Scientist: The surface this binder covers is mostly helical, on YlbF, a regulator from Thermolongibacillus altinsuensis whose family is linked to sporulation, competence and biofilm development. These are the sequences.
Target, YlbF: MSMTVLEAAKHLEEAIRHSQPFAQLRQAYAEIQRDSAARQMFEHFRSMQQEIQTKQMNGFEVTEREIEALQRAMASIEANGKLGKLIQAEQRLNELFAQVTNAMFRPIEDLYAGRS
Starting binder, 67 residues: SKKKKKRKKLKKLIELTLRVTPFFGDSPAPRFSARQKLSDLARKLLEDDPEAQREAERILQFFFIFR

In silico complex, binder last:
Amino acid sequence: MSMTVLEAAKHLEEAIRHSQPFAQLRQAYAEIQRDSAARQMFEHFRSMQQEIQTKQMNGFEVTEREIEALQRAMASIEANGKLGKLIQAEQRLNELFAQVTNAMFRPIEDLYAGRS
Amino acid sequence: SKKKKKRKKLKKLIELTLRVTPFFGDSPAPRFSARQKLSDLARKLLEDDPEAQREAERILQFFFIFR
């Protein structure tokens, strides 16, 4: 018996929820929630990003000093063991979602390429 | 110099990324889609510099984190 598209989507949601990258994300997030220094480091990056974006929306140019500060904050985050795990889990999910997206649109690509 | 030209391209990508990110809100799906498009752009813009491509992907990773 063939599955409907929406039934398949429900199975996909469950598979993502039980996937290794999602388990890694859940664990990394829980560890960060218990580490105020890690939380503060991430919030500092977020705050800096938002401040620069607000200036840009108001017509001000982003300075090289501001870009360098963002990059320094990124390096500090990567060097933090717990935040580094979060970044890695997010990347693995991104890669998984790219594969899912490619599969979703392959029938259209095949149709217009004359493969079905 | 080539090094300065490539630094300017990376800076322009960062500025573009910062400018467009607020329009996608907090929803993961639009942010994922935007990241994919910016990644394609970065690959083309920096095609002859694998180091710069890796830095561009790192920047996109941070700016489009789901959290």
């Amino acid at each position: 018996m063939s599955m409907t598209v929406l039934e398949a989507a429900k199975h996909l949601e469950e598979a993502i929820r039980h996937s290794q990258p999602f388990a890694q994300l859940r664990q990394a997030y829980a560890e960060i929630q218990r580490d105020s220094a890690a939380r503060q480091m991430f919030e500092h990056f977020r705050s800096m990003q938002q401040e620069i974006q607000t200036k840009q929306m108001n017509g001000f140019e982003v300075t090289e000093r501001e870009i360098e500060a963002l990059q320094r904050a990124m390096a500090s985050i990567e060097a933090n063991g717990k935040l580094g795990k979060l970044i890695q889990a997010e990347q693995r999910l991104n890669e998984l979602f790219a594969q899912v997206t490619n599969a979703m649109f392959r029938p259209i690509e095949d149709l217009y390429a004359g493969r079905s | 110099s080539k090094k300065k030209k490539k630094r300017k391209k990376l800076k322009k990508l960062i500025e573009l990324t910062l400018r467009v990110t607020p329009f996608f809100g907090d929803s993961p799906a639009p942010r994922f889609s935007a990241r994919q498009k910016l990644s394609d752009l970065a690959r083309k813009l920096l095609e002859d510099d694998p180091e710069a491509q890796r830095e561009a992907e790192r920047i996109l990773q941070f700016f489009f984190i789901f959290r």
What does that surface offer a binder?

Colleague: A greasy strip with a polar rim. The target's Phe42, Phe45, Ile67, Leu70, Met74, Ile77, Ile87 and Phe97 supply the grease; its glutamines, Asn94 and several glutamates, including Glu64, Glu78 and Glu90, surround it. The binder lays three helices and a short C-terminal loop across this. Every statement here about structure or binding comes from computed models, not from measurement.

Scientist: Start on the binder's helix 2. What does p.Phe32Met do?

Colleague: It comes out behind in the prediction, so the starting binder remains the current lead. Phe32 packs against the target's Asn94, Phe97 and Ala98, while Met32 keeps only Phe97. A likely reason is that the slimmer, non-aromatic chain covers less of this patch.

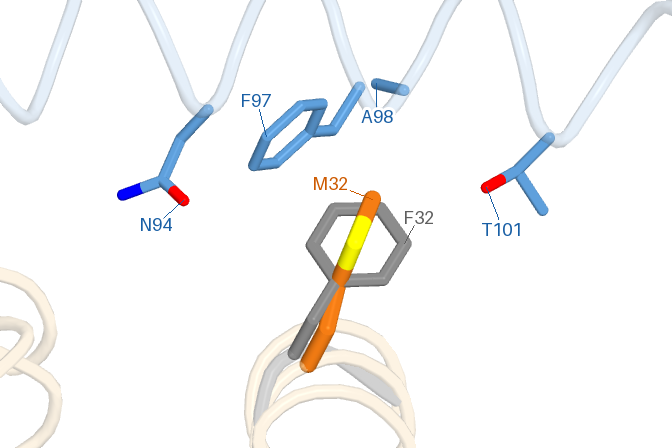
Close-up of p.Phe32Met, old side chain gray and new one orange, with the target's Asn94, Phe97, Ala98 and Thr101 in blue. Only one of the repeated predictions is pictured each time, with dashes for its possible hydrogen bonds; some don't hold up in repeat predictions, and the text doesn't count them.

Scientist: Nearby on the same helix, what about p.Gln36Phe?

Colleague: This design is also behind in the prediction, and the current lead stands. Gln36 only grazes the target's Asn94 and Ala98; Phe36 packs properly on Ala98. Elsewhere, the binder's Arg67 loses its salt bridge with the target's Glu43. The extra packing evidently doesn't pay, though the contacts don't settle why.

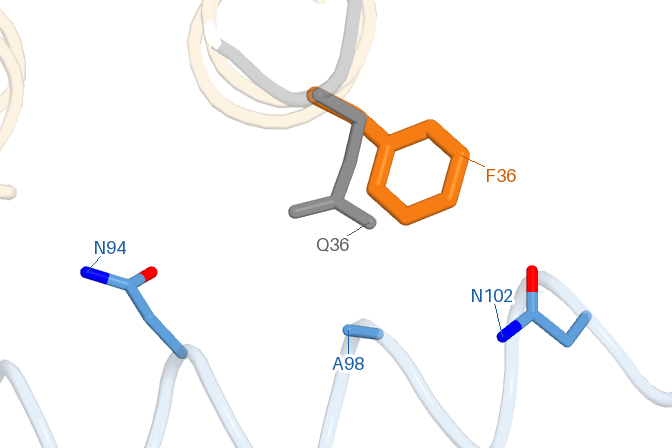
Close-up of p.Gln36Phe, with the target's Asn94, Ala98 and Asn102.

Scientist: Next, two mutations together: p.Glu15Asp on helix 1 and p.Phe62Glu on helix 3.

Colleague: That pair comes out far behind in the prediction, and neither mutation is kept. In the current lead, Phe62 sits among the target's Phe45, Met74, Ile77, Glu78 and Ile87, and the backbone of Glu15 hydrogen-bonds to Gln56. The model of the double mutant is too uncertain to read new contacts from. A charged side chain in a mostly greasy pocket, close to the acidic Glu78, is a plausible culprit, but the pair doesn't separate the two effects.

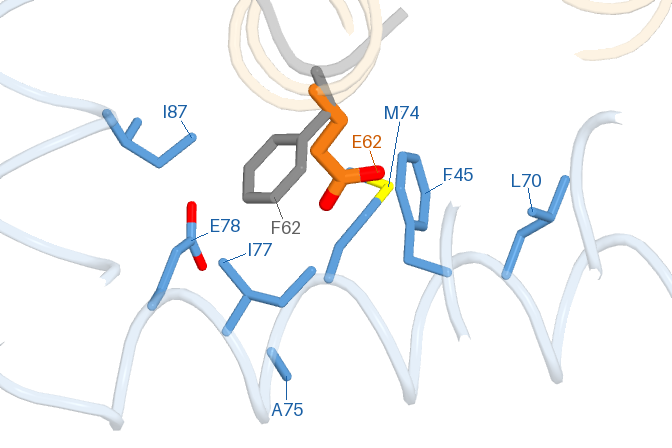
Close-up of p.Phe62Glu, the variant laid onto the earlier design's pose, with the target's Phe45, Leu70, Met74, Ala75, Ile77, Glu78 and Ile87.

Scientist: Back at position 32, how does p.Phe32Leu fare?

Colleague: Behind in the prediction; Phe32 stays. Leu32, like Met32, holds on to the target's Phe97 but gives up the packing on Asn94 and Ala98. Being greasy doesn't seem to be enough here: the breadth of the aromatic ring probably matters too.

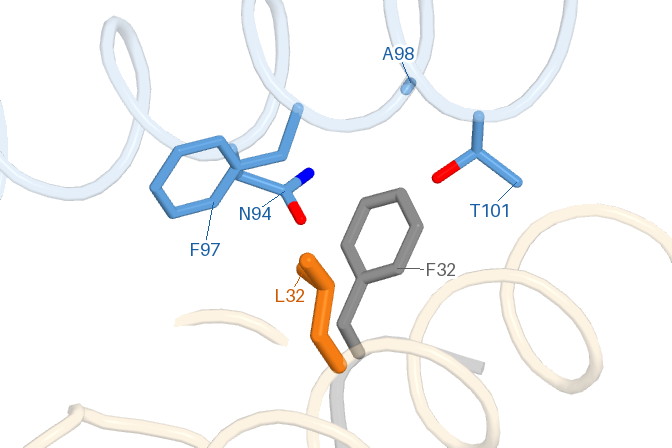
Close-up of p.Phe32Leu, with the target's Asn94, Phe97, Ala98 and Thr101.

Scientist: Now p.Ile14Leu on helix 1 with p.Gln61Glu on helix 3.

Colleague: The prediction puts this design behind, so the current lead is unchanged. Leu14 packs on the target's Ile67 just as Ile14 does. Gln61 packs on Ile87 and its side chain hydrogen-bonds to that residue's backbone; Glu61 packs on Ile87 and Gln91 without that bond. The lost bond may contribute, but the mutations aren't tested apart.

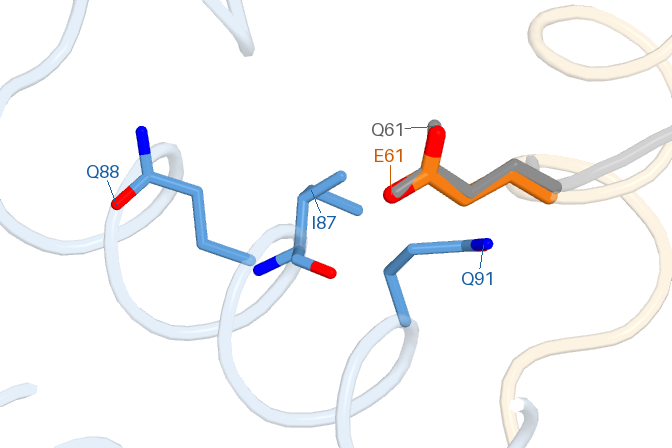
Close-up of p.Gln61Glu, with the target's Ile87, Gln88 and Gln91.

Scientist: And p.Gln61Phe, combined with p.Phe32Leu?

Colleague: Also behind in the prediction, with neither mutation carried forward. Phe61 packs on the target's Ile87, Glu90 and Gln91, but the hydrogen bond to the backbone of Ile87 is gone, as is the one from the binder's Arg35 to Gln91. Since p.Phe32Leu falls behind by itself, this result can't be pinned on Phe61.

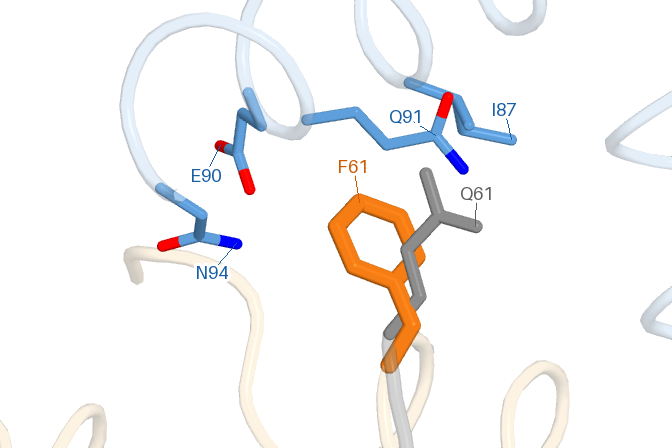
Close-up of p.Gln61Phe, with the target's Ile87, Glu90, Gln91 and Asn94.

Scientist: Position 62 again, this time with a larger aromatic: p.Phe62Trp.

Colleague: It comes out behind in the prediction, and Phe62 stays. Yet Trp62 keeps every contact of Phe62, adds packing on the target's Phe42 and gains a hydrogen bond to Glu78. The contact list therefore doesn't explain the result. Trp may simply be too bulky for the pocket, but that is a guess.

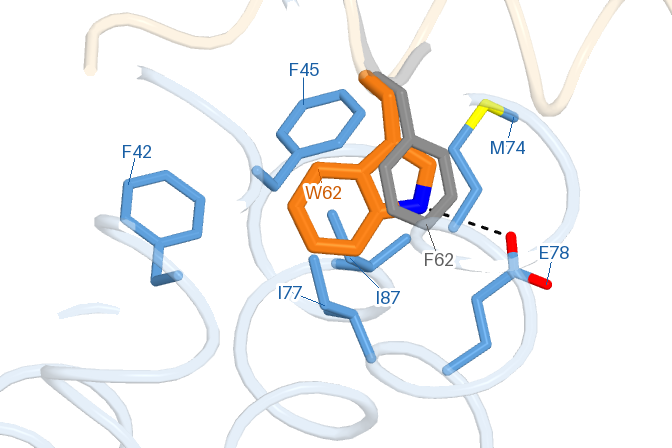
Close-up of p.Phe62Trp, with the target's Phe42, Phe45, Met74, Ile77, Glu78 and Ile87.

Scientist: What about p.Lys11Ile on helix 1 together with p.Ser33Phe on helix 2?

Colleague: This design comes out ahead in the prediction and becomes the current lead, with both mutations carried forward. Lys11 packs on the target's Glu64 and Ile67, whereas Ile11 touches them and Val62 only lightly. Ser33 has no steady contact; Phe33 packs on Thr101. The binder's Glu15 also gains contacts with Gln56 and Val62. New packing from Phe33 is one plausible benefit, but the credit belongs to the pair.

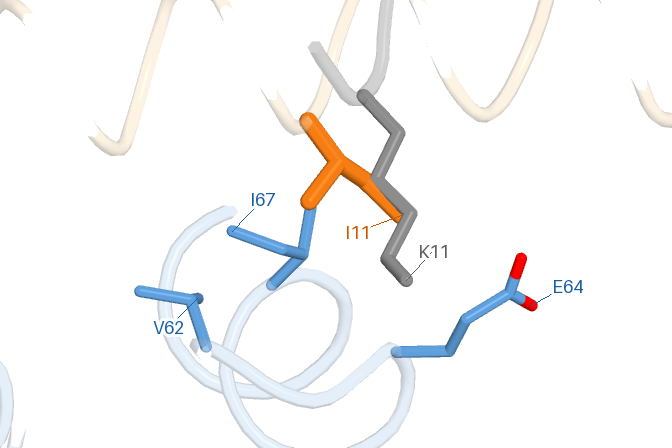
Close-up of p.Lys11Ile, with the target's Val62, Glu64 and Ile67.

Scientist: On that background, p.Phe63Ile in helix 3?

Colleague: Ahead in the prediction, so Ile63 joins the current lead. It's a surprising gain: Phe63 packs on the target's Phe45, Gln49 and Leu70, and Ile63 gives that up. In return, the backbone at 63 hydrogen-bonds to Arg46, and the binder's Arg7 forms a salt bridge with Glu68. The smaller side chain may let the neighborhood settle better, though the local contacts alone don't show it.

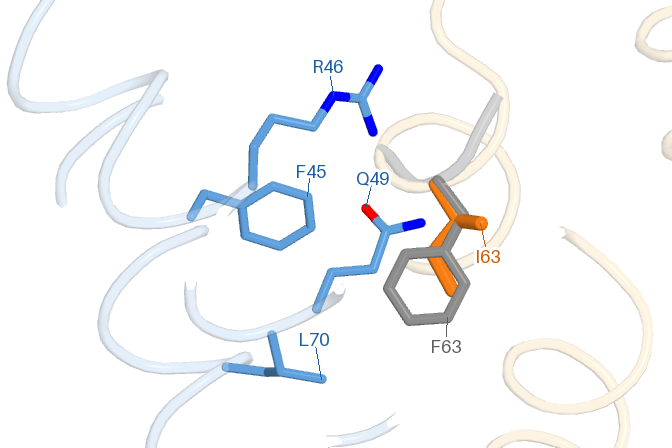
Close-up of p.Phe63Ile, with the target's Phe45, Arg46, Gln49 and Leu70.

Scientist: Try p.Gln36Phe again, now with p.Arg67Tyr in the C-terminal loop.

Colleague: Far behind in the prediction; the current lead keeps Gln36 and Arg67. Phe36 again packs on the target's Ala98. Arg67 gives up packing on Phe42, a salt bridge with Glu43 and a backbone hydrogen bond to Glu90, while Tyr67 packs on Gln53 instead. The whole binder shifts on the target, so the damage can't be assigned to one residue.

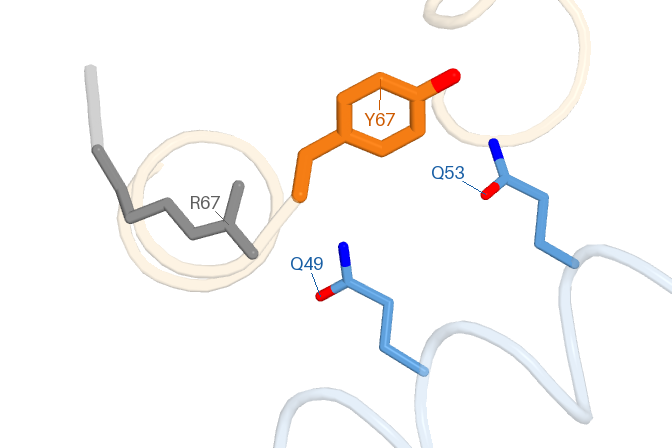
Close-up of p.Arg67Tyr, the old binder laid onto the new pose, with the target's Gln49 and Gln53.

Scientist: Then p.Arg7Glu at the start of helix 1, with p.Phe66Met in the loop.

Colleague: Behind in the prediction, and both are dropped. Arg7 makes salt bridges with the target's Glu64 and Glu68; Glu7 has no steady contact, as expected when an acid faces acids. Met66 keeps its backbone hydrogen bond to Glu90 and its packing there, but loses Phe97. Either change could hurt, and their shares are unknown.

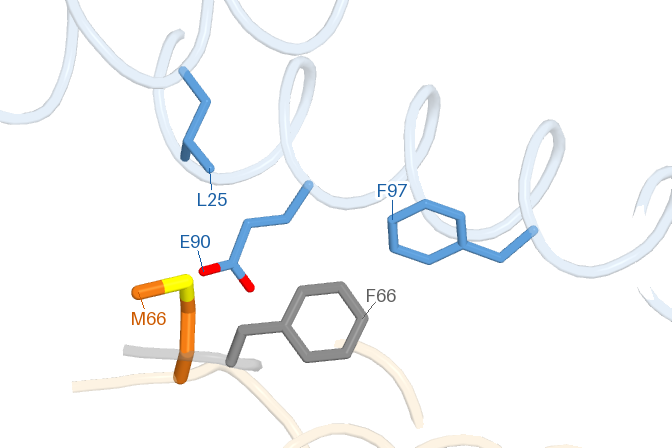
Close-up of p.Phe66Met, with the target's Leu25, Glu90 and Phe97.

Scientist: How about p.Arg19Leu on helix 1 plus p.Ile63Thr on helix 3?

Colleague: That design comes out behind in the prediction, leaving the current lead as it is. Leu19 retains the backbone hydrogen bond and packing that Arg19 has with the target's Gln56. Thr63 trades the backbone hydrogen bond to Arg46 for a side-chain one to Gln49. Arg7 also loses its salt bridge with Glu68. The contacts don't say which mutation costs more.

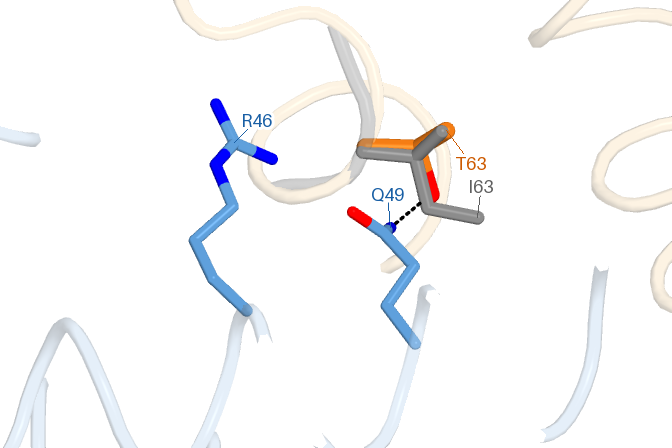
Close-up of p.Ile63Thr, with the target's Arg46 and Gln49.

Scientist: A single mutation on helix 2: p.Arg35Ser?

Colleague: Behind in the prediction; Arg35 stays. Its side chain hydrogen-bonds to the target's Gln91 and packs on Asn94, and Ser35 makes no steady contact at all. Serine is probably just too short to reach this polar edge.

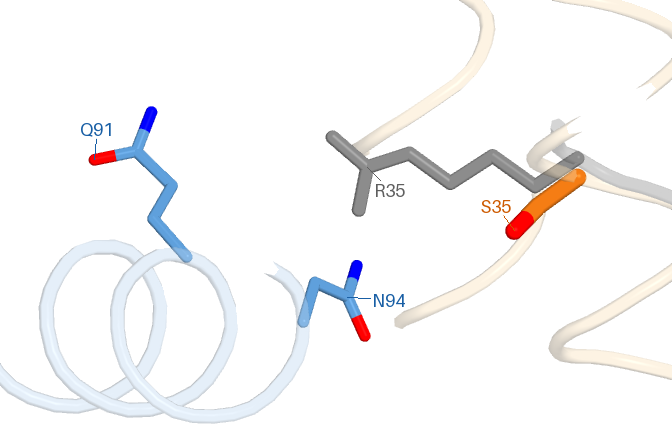
Close-up of p.Arg35Ser, with the target's Gln91 and Asn94.

Scientist: And p.Phe32Tyr with p.Arg58Phe on helix 3?

Colleague: The pair comes out behind in the prediction, so neither is adopted. Tyr32 still packs on the target's Asn94 and Phe97 and hydrogen-bonds to the backbone of Ala98, but loses packing on Ala98 and Thr101. Phe58 keeps the packing of Arg58 on Met74 and Glu78 without its salt bridge to Glu78. Losing that charge pairing may matter, but the two mutations remain entangled.

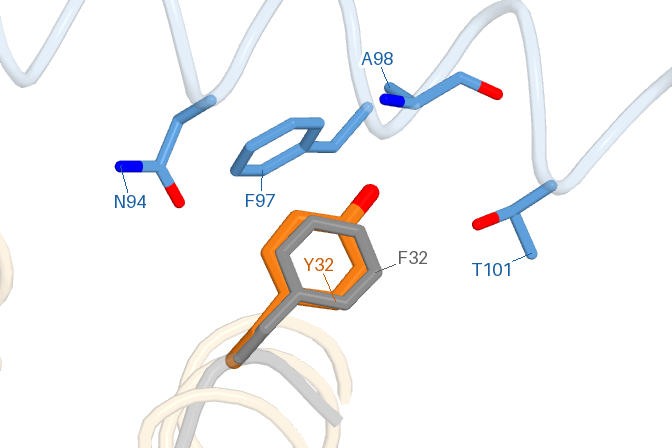
Close-up of p.Phe32Tyr, with the target's Asn94, Phe97, Ala98 and Thr101.

Scientist: Here p.Glu15Asp returns, accompanied by p.Ile59Leu on helix 3.

Colleague: Ahead in the prediction: both mutations enter the current lead. Asp15 keeps the backbone hydrogen bond to the target's Gln56, and its side chain now hydrogen-bonds to Gln56 and to the backbone of Val62, despite sitting near the like-charged Glu61. Ile59 packs on Met74; Leu59 reaches Leu70 and Gln71 as well. Both changes look favorable, but they aren't separated.

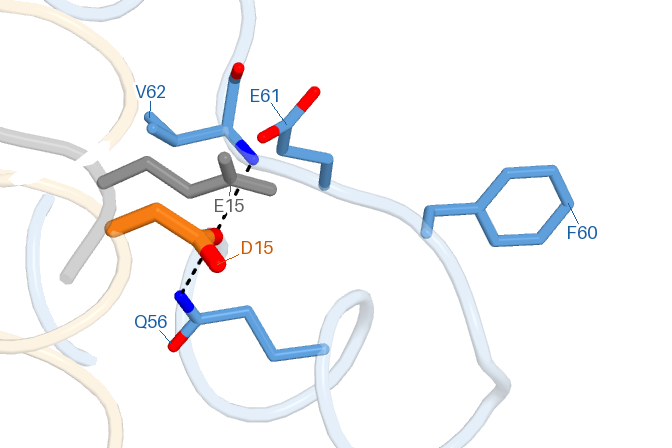
Close-up of p.Glu15Asp, with the target's Gln56, Phe60, Glu61 and Val62.

Scientist: Two neighbors on helix 3 next: p.Phe62Val and p.Ile63His.

Colleague: Far behind in the prediction, and the current lead is kept. Val62 still packs on the target's Phe45, Met74 and Ile77 but loses Glu78 and Ile87. His63 gains a hydrogen bond to Gln49, where Ile63 makes only light contact. Valine probably underfills the pocket, though His63 may share the blame.

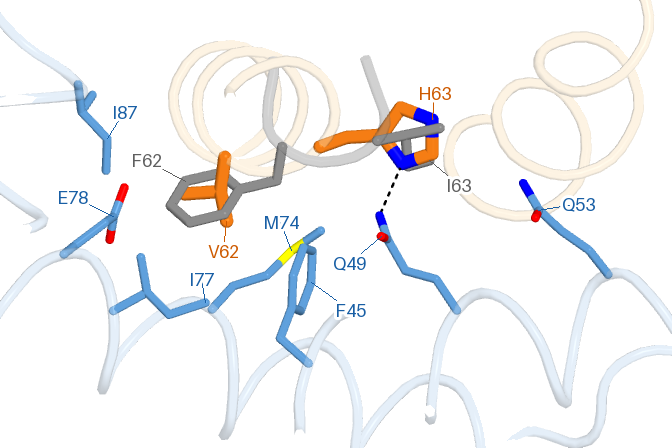
Close-up of p.Phe62Val and p.Ile63His, with the target's Phe45, Gln49, Gln53, Met74, Ile77, Glu78 and Ile87.

Scientist: Does position 59 take an aromatic, p.Leu59Phe?

Colleague: Yes, it comes out ahead in the prediction, and Phe59 is carried forward. It keeps Leu59's packing on the target's Leu70, Gln71 and Met74 and adds Ile67. Elsewhere, Arg35 and Gln61 lose their contacts with Glu90. The larger greasy surface probably outweighs that.

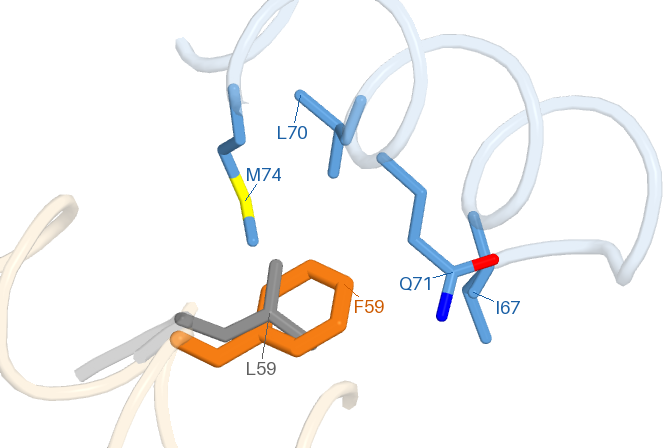
Close-up of p.Leu59Phe, with the target's Ile67, Leu70, Gln71 and Met74.

Scientist: Then p.Ile14Val on helix 1 with p.Arg67Ser in the loop?

Colleague: It comes out level in the prediction, so the current lead isn't replaced. Val14 packs on the target's Ile67 as Ile14 does. Arg67 packs on Tyr29 and Phe42, with a backbone hydrogen bond to Glu90; Ser67 merely brushes Arg46 and Gln49. Arg35 and Gln61 regain contacts with Glu90, which may offset the loss.

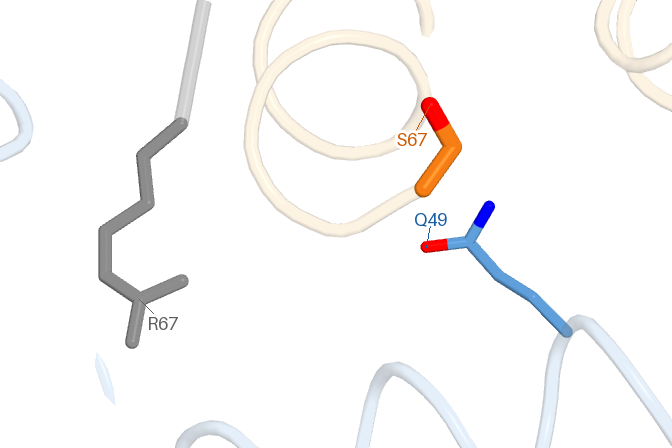
Close-up of p.Arg67Ser, the old binder laid onto the new pose, with the target's Gln49.

Scientist: So which design finishes as the overall best, and what does this target want?

Colleague: The best is the lead carrying p.Lys11Ile, p.Glu15Asp, p.Ser33Phe, p.Ile59Phe and p.Phe63Ile, far ahead of the starting binder in the prediction.
Best binder: SKKKKKRKKLIKLIDLTLRVTPFFGDSPAPRFFARQKLSDLARKLLEDDPEAQREAERFLQFIFIFR

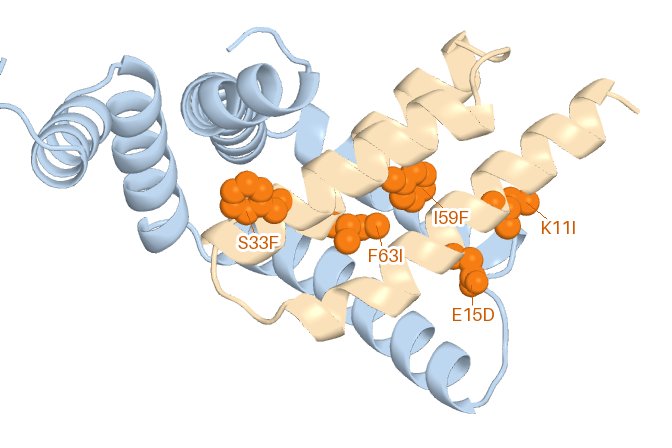
The whole complex, target pale blue and binder pale orange, with the side chains that differ from the starting binder as orange spheres.

Colleague: The predictions favor greasy side chains of the right size at the center. Keep Phe at binder position 62, facing the target's Phe45, Met74, Ile77 and Ile87: Trp falls behind alone, and Val and Glu fall far behind in pairs. Keep Phe at 32, against Asn94, Phe97 and Ala98, since Met and Leu each fall behind alone. Position 59 rewards Phe over Leu, but more bulk isn't always better: at 63, Ile beats Phe.

At the rim, match polarity and charge. Arg35 suits Gln91 and Asn94, and Ser there is a loss. Arg7 and Arg58 pair with the target's glutamates, and designs without them fall behind, though always alongside another mutation. Asp15 suits Gln56 and the backbone of Val62, and Gln61 the backbone of Ile87, with the same caution. Ile11 and Phe33 are favored only as a pair.

Avoid an acid in the greasy pocket or facing the target's glutamates, and avoid Phe at 36, which falls behind even alone. Position 67 is less clear: Tyr appears in a design that shifts and falls far behind, Ser in one that stays level. Above all, don't just count contacts: Trp62 gains some and falls behind, while Ile63 gives up packing and comes out ahead.